The target is an endonuclease/exonuclease/phosphatase domain-containing protein from switchgrass, Panicum virgatum; the sequence shown may be one domain of it. The binder is a nanobody of 124 residues. Every structure and every binding label here is computed, not measured at the bench.

Target sequence: MNRSRNILCWNVRGINSQEKWDSIRNKIDESSCAVVCLQETKREHFDMQYIRKFAPRCLDKYDFVPSSGSSGGLLMLWSSSTFDGLVLEKHQFAITATFTSMHNLEVWKLSTIYGPCIEPSRGQFIDWLKNIQIQPIDNWLILGDFNFYRSS

Starting nanobody: QVQLQESGGGLVQAGGSLKLSCTASGLIDSLVRMGWFRQIARKKREFVASIRASDGITNYLDSVKGRFIISRDDAKNTLYLQMNSLKPEDTAVYYCAAVYRVIRGGIPELEKYWGQGTQVTVSS

Predicted complex (target, then binder):
């Protein structure tokens, strides 16, 4: 396994209770991850003090997309000792970041997805997906819950 | 486009020193990281050293640690590699590489650039 690509991707279904913080901490501690992507956070704001409730200090960089009330929400964490990360774009349904490694200067992209189930957000998400499929796809990893076939 | 040009290679006896330079030119938005790689004939390029632009943190190949020193002059857009206590196994073509944050069509990207290489030969 390549340590520079250890990614935990998990739909946590809320991150607002001690039980969830303990569960997330245990999962992160079990992994050798340098990047953690959490979906369906159901939380509108994060700071590092809050993140420390469930994440180790080596995951020292983050960005997020606020939930819409109790719906959605995305959090991306990474280790600056492993990667230089740059968040390229944020949508209610996605965070896209690019990374380069300390060792080989390899450049790669990661998109973490939580596809919305209702309009108009679903239409916006589908339009976004069409646009990325036109672009060149080199070293681009896309992870998460797309919700393509959930009914209207 | 960013262009990278190495210089400072040459022939040196074992135990000697060389200092490589790599100067960046062209349209430059934001430097993220620069580094040195080397290629022994008929082998893949291997990482030698890197330096992060934001805080100057360095990383080295184990076999060169303590002998090679990477540094950067931001004002001159120049990367250096001071190579001390050179050994015959350090003989290689040395390449400069850099990663920049650039904007293409309104979209930020990270792009990696390579220099053309400079030969270092260490005789016994």
């Amino acid at each position: 396994m390549n340590r520079s690509r250890n990614i935990l991707c998990w739909n946590v279904r809320g991150i607002n209770s001690q039980e969830k913080w303990d569960s997330i901490r245990n999962k992160i501690d079990e992994s050798s991850c340098a990047v953690v992507c959490l979906q369906e956070t159901k939380r509108e704001h994060f700071d590092m003090q809050y993140i420390r409730k469930f994440a180790p200090r080596c995951l020292d960089k983050y960005d997020f997309v606020p939930s819409s009330g109790s719906s959605g929400g995305l959090l991306m964490l990474w280790s600056s000792s492993t990667f230089d990360g740059l968040v390229l774009e944020k949508h209610q349904f996605a965070i896209t970041a690019t990374f380069t490694s300390m060792h080989n200067l390899e450049v790669w992209k990661l998109s973490t997805i939580y596809g919305p189930c209702i309009e108009p957000s679903r239409g916006q998400f589908i339009d976004w997906l069409k646009n990325i499929q036109i672009q060149p796809i080199d070293n681009w990893l896309i992870l998460g819950d797309f919700n393509f076939y959930r009914s209207s | 486009q960013v262009q990278l040009q190495e210089s400072g290679g040459g022939l040196v006896q074992a135990g000697g020193s060389l200092k490589l330079s790599c100067t960046a030119s062209g349209l430059i938005d934001s430097l993220v990281r620069m580094g040195w790689f080397r290629q022994i004939a008929r082998k893949k390029r291997e990482f030698v050293a890197s330096i992060r632009a934001s805080d100057g943190i360095t990383n080295y190949l184990d076999s060169v640690k303590g002998r090679f020193i990477i540094s950067r002059d931001d004002a001159k857009n120049t990367l250096y590699l001071q190579m001390n206590s050179l050994k015959p196994e350090d003989t290689a073509v040395y390449y400069c590489a850099a990663v920049y944050r650039v904007i293409r069509g309104g979209i930020p990207e990270l792009e990696k650039y390579w220099g053309q290489g400079t030969q270092v030969t260490v005789s016994s």

Numbering runs sequentially along each chain, so nanobody positions do not follow an antibody numbering scheme.

The site is a strand surface edged by loops. Its strands supply Asp84, Gly85, Leu86, Leu88, Thr98, Phe99, Thr100, Leu105, Glu106, Val107 and Lys109. Its loops add Ser80, Met102, His103, Asn104, Gln135 and Ile137. The surface is thus largely greasy, with charges scattered around it.

The starting nanobody is the first current lead. In its model, binder Arg33 and Arg52 both form salt bridges with target Asp84, while binder Glu109 pairs with target Lys109. Binder Leu110 lies against Leu86, Thr98, Phe99 and Val107. Val99 and Lys112 both rest on Leu105.

## Variant 1: R33Y, R101P

What happens when Arg33 in CDR1 becomes tyrosine and Arg101 in CDR3 becomes proline?

Result: Predicted affinity decreases greatly, and the current lead stays. Arg33 had bridged to target Asp84 and touched Met102 and Leu105; Arg101 had rested on Leu86. The new model is too uncertain to show replacement contacts. Tyrosine carries no positive charge for Asp84, a likely part of the loss, but the two substitutions are not separated.

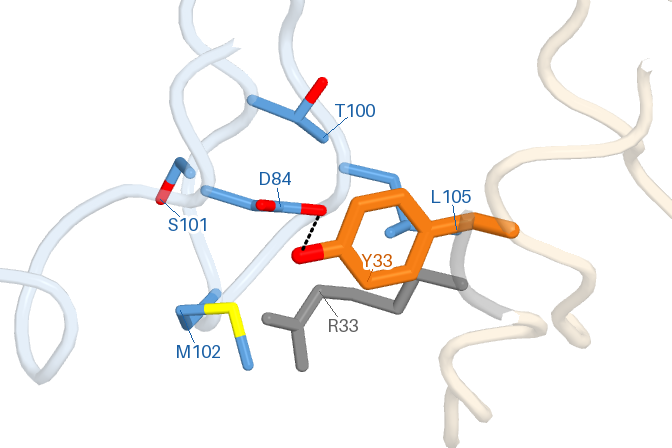
R33Y near target Asp84, Met102 and Leu105, with the old side chain gray, the new one orange and target residues blue. Dashes in these pictures mark polar contacts in a single prediction; only those that persist from model to model count as bonds in the text.

## Variant 2: P108H

Pro108 sits in CDR3, only grazing target Leu88. Does histidine serve better there?

Result: No; predicted affinity decreases, so Pro108 is kept. The variant has no reliably placed interface to compare. Histidine is more polar than proline, which may suit leucine neighbors poorly, but so slight a starting contact explains little by itself.

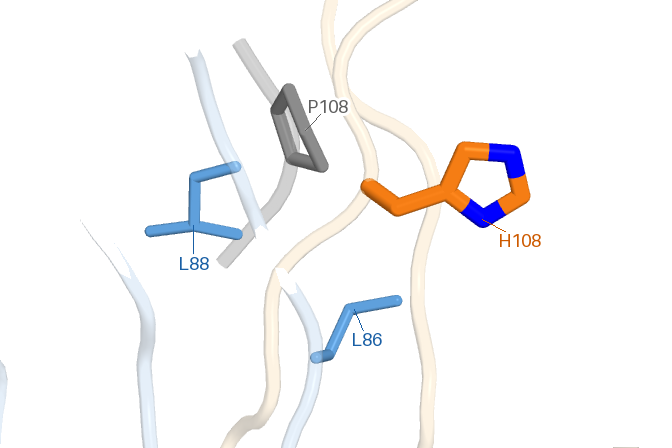
P108H beside target Leu86 and Leu88.

## Variant 3: E109I, K112H

Two charged CDR3 residues change here: Glu109 to isoleucine and Lys112 to histidine. Can the interface spare them?

Result: There is a large decrease in predicted affinity, and neither substitution is carried forward. Glu109 had paired with target Lys109, and Lys112 had lain along Leu105. Isoleucine has no charge to offer Lys109, which probably hurts. How much histidine contributes cannot be told, since the new pose is not trustworthy.

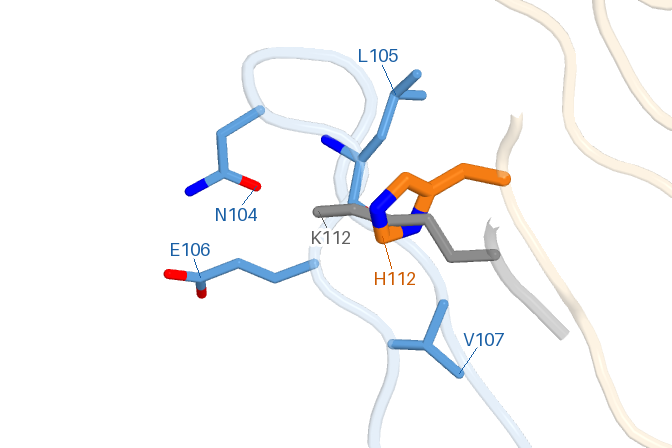
K112H near target Asn104, Leu105, Glu106 and Val107.

## Variant 4: L110E

Leu110 is the CDR3 residue facing Leu86, Thr98, Phe99 and Val107. What if it becomes glutamate, with nothing else altered?

Result: Predicted affinity decreases greatly, and Leu110 remains. The model loses confidence in how the binder sits. With a single substitution, the loss belongs to this position: a negative charge is probably a poor match for a mostly greasy patch.

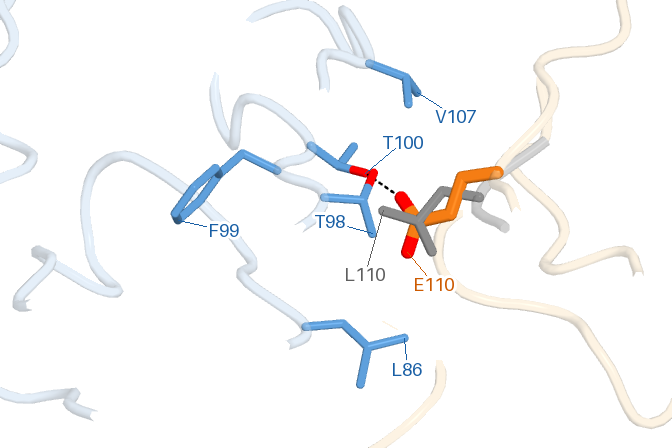
L110E against target Leu86, Thr98, Phe99, Thr100 and Val107.

## Variant 5: I107R

Ile107 in CDR3 has no lasting contact with the target. Would arginine find one?

Result: Predicted affinity increases, and I107R joins the current lead. Arg107 forms a salt bridge with target Glu89 where isoleucine had made no contact. Opposite charges meeting is the likely reason for the gain.

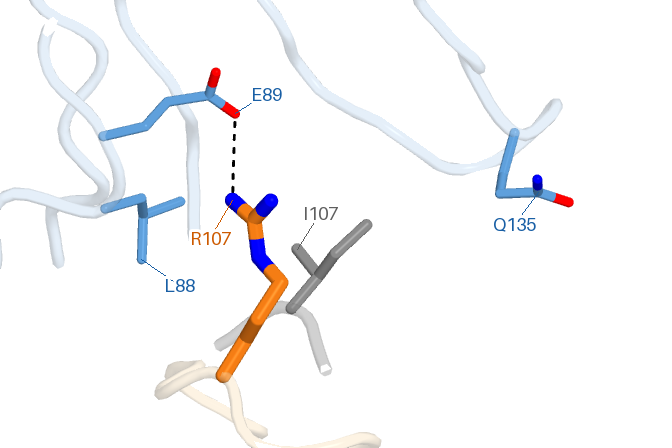
I107R near target Leu88, Glu89 and Gln135.

## Variant 6: A98Y, K112I

In the current lead, Ala98 lightly brushes target Leu105, and Lys112 lies on the same leucine while its side chain hydrogen-bonds to the backbone of Asn104. What do tyrosine at 98 and isoleucine at 112 do?

Result: Predicted affinity falls by a large margin; both substitutions are dropped. No dependable new contacts emerge. Isoleucine's side chain cannot hydrogen-bond, so that link to Asn104 must go, while tyrosine is far bulkier than alanine. Either could contribute.

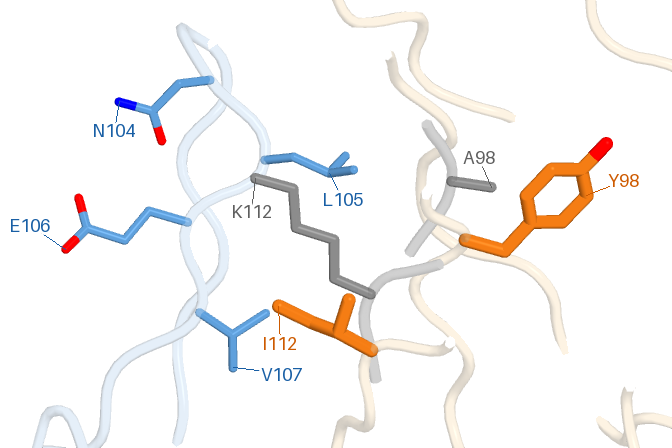
K112I and A98Y near target Asn104, Leu105, Glu106 and Val107.

## Variant 7: V99W, E109I

Can CDR3 take tryptophan in place of Val99 if Glu109 also becomes isoleucine?

Result: The pair brings a large decrease in predicted affinity, and the current lead is unchanged. Val99 had nestled against Thr100, Leu105 and Val107, and Glu109 had bridged to target Lys109. The variant's own pose is unreliable. Loss of the charge at 109 is again a plausible cause, but tryptophan's much larger size may matter too.

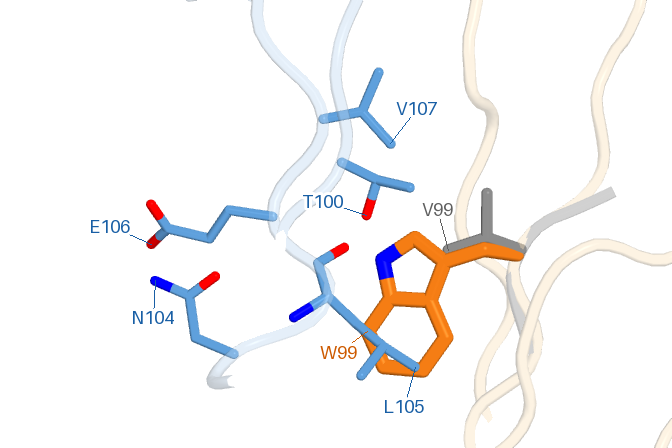
V99W laid onto the earlier design's pose, near target Thr100, Leu105 and Val107.

## Variant 8: L110W

Leu110 now touches Thr98, Phe99, Thr100 and Val107. Does a larger, aromatic tryptophan improve on it?

Result: Predicted affinity decreases, and leucine stays for now. Yet Trp110 keeps all four neighbors and adds Asp84, Gly85 and Leu86. The contacts therefore do not explain the drop: a wider footprint is not automatically a better score.

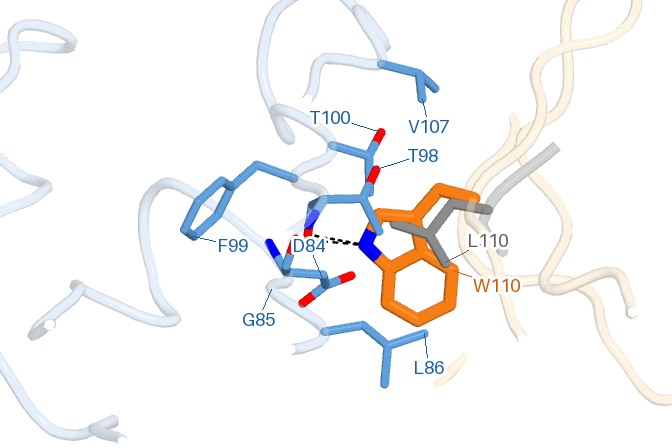
L110W against target Asp84, Leu86, Thr98, Phe99, Thr100 and Val107.

## Variant 9: R52G, R101K, P108F

This variant changes CDR2 at Arg52, to glycine, and CDR3 twice, to Lys101 and Phe108. What is the combined effect?

Result: Predicted affinity decreases, and none of the three is kept. Arg52 had bridged to target Asp84 and hydrogen-bonded to the backbone of Ser80; Gly52 does neither. Binder Asp55 is left close to Asp84, a likely repulsion of like charges. Lys101 still rests on Leu86, but Phe108 only skims Leu88 and Lys109, and the Arg107 bridge to Glu89 disappears. The blame cannot be divided.

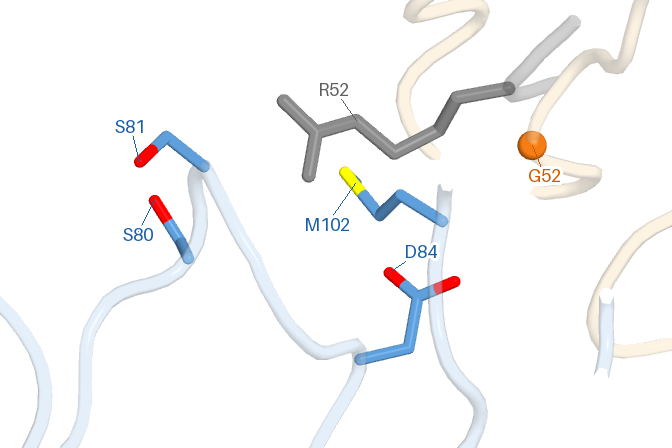
R52G near target Ser80, Ser81, Asp84 and Met102.

## Variant 10: G35N, I57K, A98P

Gly35 in CDR1, Ile57 in CDR2 and Ala98 in CDR3 become asparagine, lysine and proline. Is there room for all three?

Result: Predicted affinity decreases greatly, so all three revert. Gly35 and Ala98 had made only faint contact with Leu105, while Ile57 had covered Met102. Lysine would put a charge beside that greasy methionine, a possible cost, but the uncertain model cannot say which substitution does the harm.

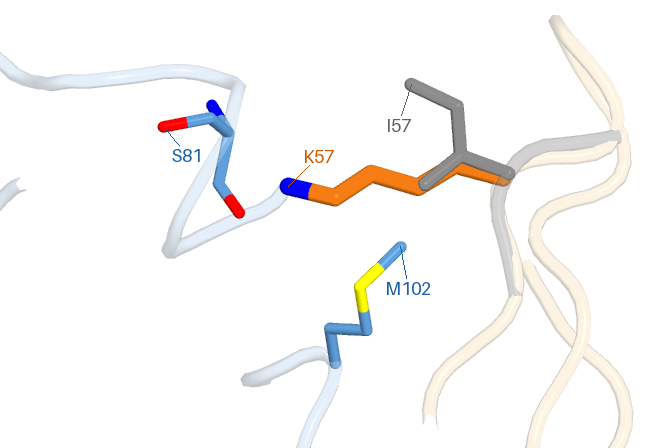
I57K laid onto the earlier design's pose, near target Ser81 and Met102.

## Variant 11: R52S, R107N, K112Y

What if three positively charged residues, Arg52, Arg107 and Lys112, give way to serine, asparagine and tyrosine?

Result: A large decrease in predicted affinity follows, and the current lead holds. The three had engaged Asp84, Glu89 and the Asn104 backbone respectively. None of the replacements is positively charged, so losing the bridges to Asp84 and Glu89 is a reasonable explanation, though the shares are unknown.

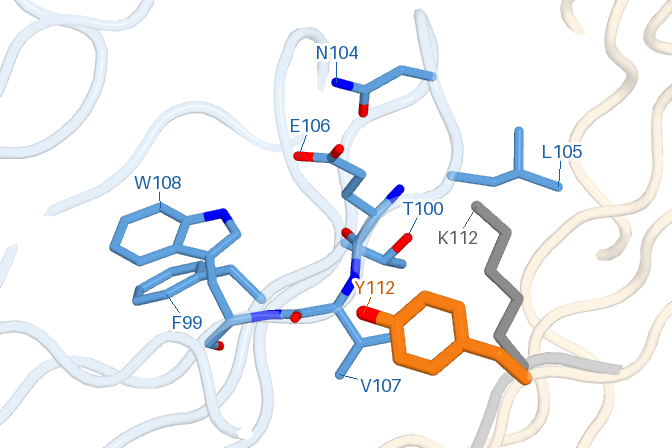
K112Y laid onto the earlier design's pose, near target Asn104, Leu105 and Glu106.

## Variant 12: I57F, L110Q

Can Phe57 in CDR2 and Gln110 in CDR3 replace Ile57 and Leu110?

Result: Predicted affinity drops sharply; neither is adopted. Phe57 loses the contact with Met102. Gln110 gains a hydrogen bond to Thr100 but keeps only Thr98 and Val107 of its packing partners, losing Phe99. A polar side chain probably repays too little for the greasy contact given up, although I57F may share the cost.

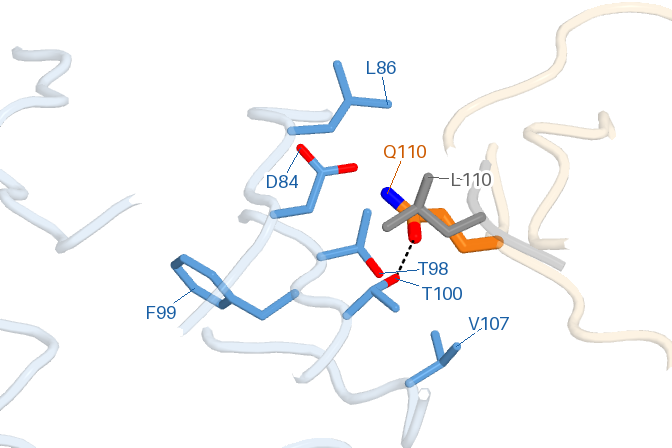
L110Q near target Thr98, Phe99, Thr100 and Val107.

## Variant 13: P108T, L110W

Tryptophan returns at 110, this time with Pro108 changed to threonine. Does the partner matter?

Result: Predicted affinity increases, and both substitutions enter the current lead. Trp110 spreads over the same seven residues as in variant 8, from Asp84 to Val107. Thr108 touches Leu88 where Pro108 had touched Leu86, and Arg101 lets go of Leu86. Since L110W alone scored lower, the gain depends on having threonine beside it; P108T alone is untested.

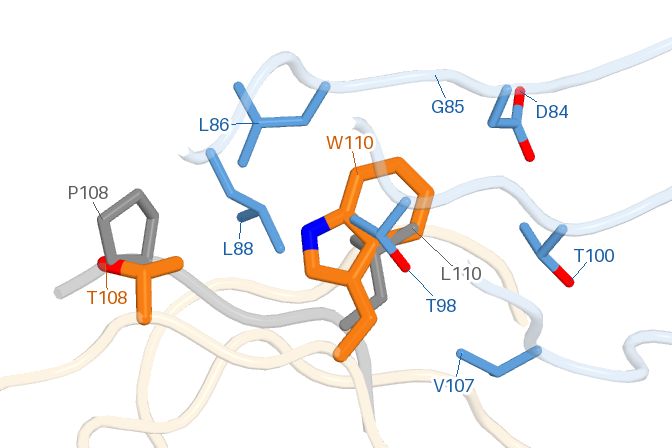
L110W and P108T near target Asp84, Leu86, Leu88, Thr98 and Val107.

## Variant 14: R101T, R104I, K112R

Arg101 and Arg104 now make no lasting target contact, whereas Lys112 bridges to Glu106. What follows from threonine, isoleucine and arginine at these CDR3 positions?

Result: Predicted affinity increases, and all three are carried forward. Arg112 keeps the hydrogen bond to the Asn104 backbone and its contact with Leu105, and lies against Glu106, though no salt bridge is registered. Thr101 and Ile104 remain out of steady contact. The contacts do not account for the gain, which belongs to the trio.

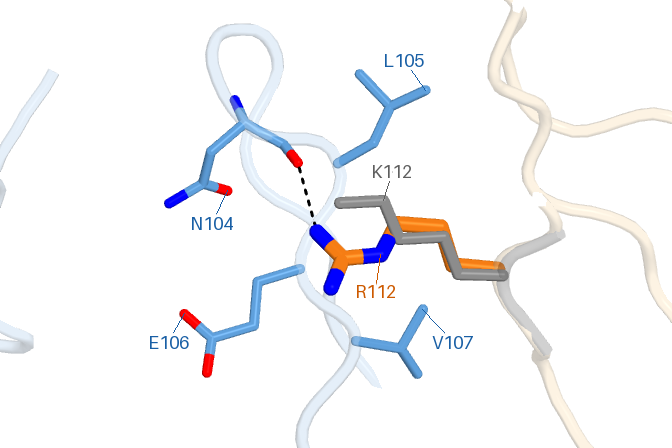
K112R near target Asn104, Leu105, Glu106 and Val107.

## Variant 15: T108P, W110L, R112L

Does the current lead tolerate Pro108 and Leu110 again, now with leucine at 112?

Result: Predicted affinity decreases greatly, and the current lead stands. Leu110 gives up Asp84, Gly85 and Leu86, while Leu112 keeps Leu105 but loses Asn104 and Glu106. A new hydrogen bond from Asn59 to His103 does not compensate. Pro108 with Leu110 had served an earlier lead, so the uncharged Leu112 is a plausible culprit, but it is not isolated.

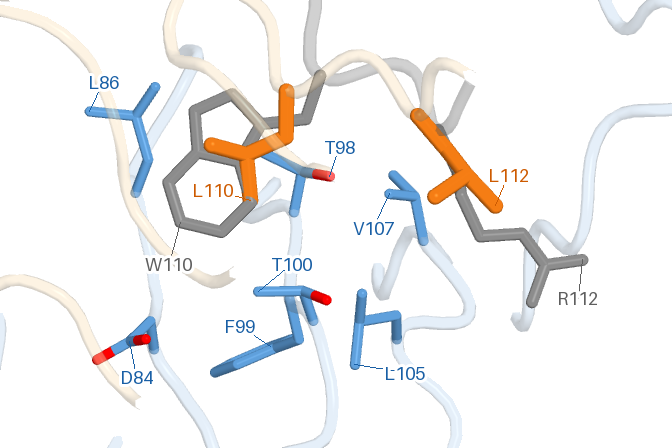
W110L and R112L near target Asp84, Leu86, Leu105 and Val107.

## Variant 16: T108V, W110T

Finally, what do valine at 108 and threonine at 110 do?

Result: Predicted affinity decreases by a large margin, and both are rejected. Val108 still meets Leu88, but Thr110 reaches only Thr98 and Val107. Ser50 also loses its hydrogen bond to the Met102 backbone. The small size of threonine probably leaves much of tryptophan's surface unfilled.

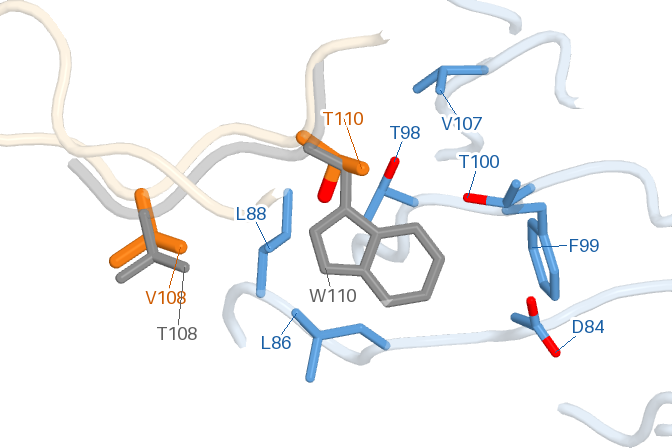
W110T and T108V near target Leu86, Leu88, Thr98, Phe99 and Val107.

## What this target wants from a binder

The overall best is the lead from variant 14, which carries R101T, R104I, I107R, P108T, L110W and K112R. Its predicted affinity is far higher than the starting design's.

Final nanobody: QVQLQESGGGLVQAGGSLKLSCTASGLIDSLVRMGWFRQIARKKREFVASIRASDGITNYLDSVKGRFIISRDDAKNTLYLQMNSLKPEDTAVYYCAAVYTVIIGGRTEWERYWGQGTQVTVSS

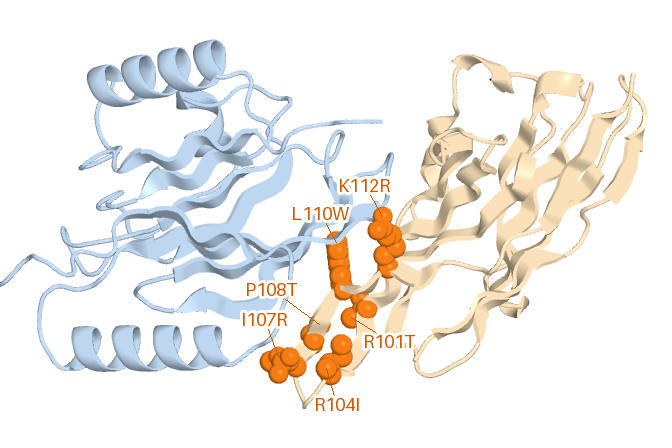
The whole final complex, target pale blue and binder pale orange, with side chains that differ from the start as orange spheres.

The predictions favor a large greasy side chain at binder position 110, over target Leu86, Thr98, Phe99 and Val107. Glutamate fails there alone; glutamine and threonine fail in company. Tryptophan scores well only with Thr108 beside it, so the two positions are best chosen together.

They also favor matching the target's charges. Arg33 and Arg52 answer Asp84, and Glu109 answers Lys109; every variant that removes one of these scores lower, though always alongside other changes. At 112, a positive residue that reaches the Asn104 backbone and lies near Glu106 looks best: histidine, isoleucine, tyrosine and leucine all appear in losing combinations. Arg107 helped when introduced, but its bridge to Glu89 is absent from the final model's steady contacts, so its present role is less certain.

Near Leu105 and Met102, the predictions favor keeping Val99, Ala98 and Ile57, with the caution that their replacements were never tested alone. What to avoid is charge on the greasy patch, loss of charge opposite Asp84 or Lys109, and the assumption that more contacts must mean tighter predicted binding.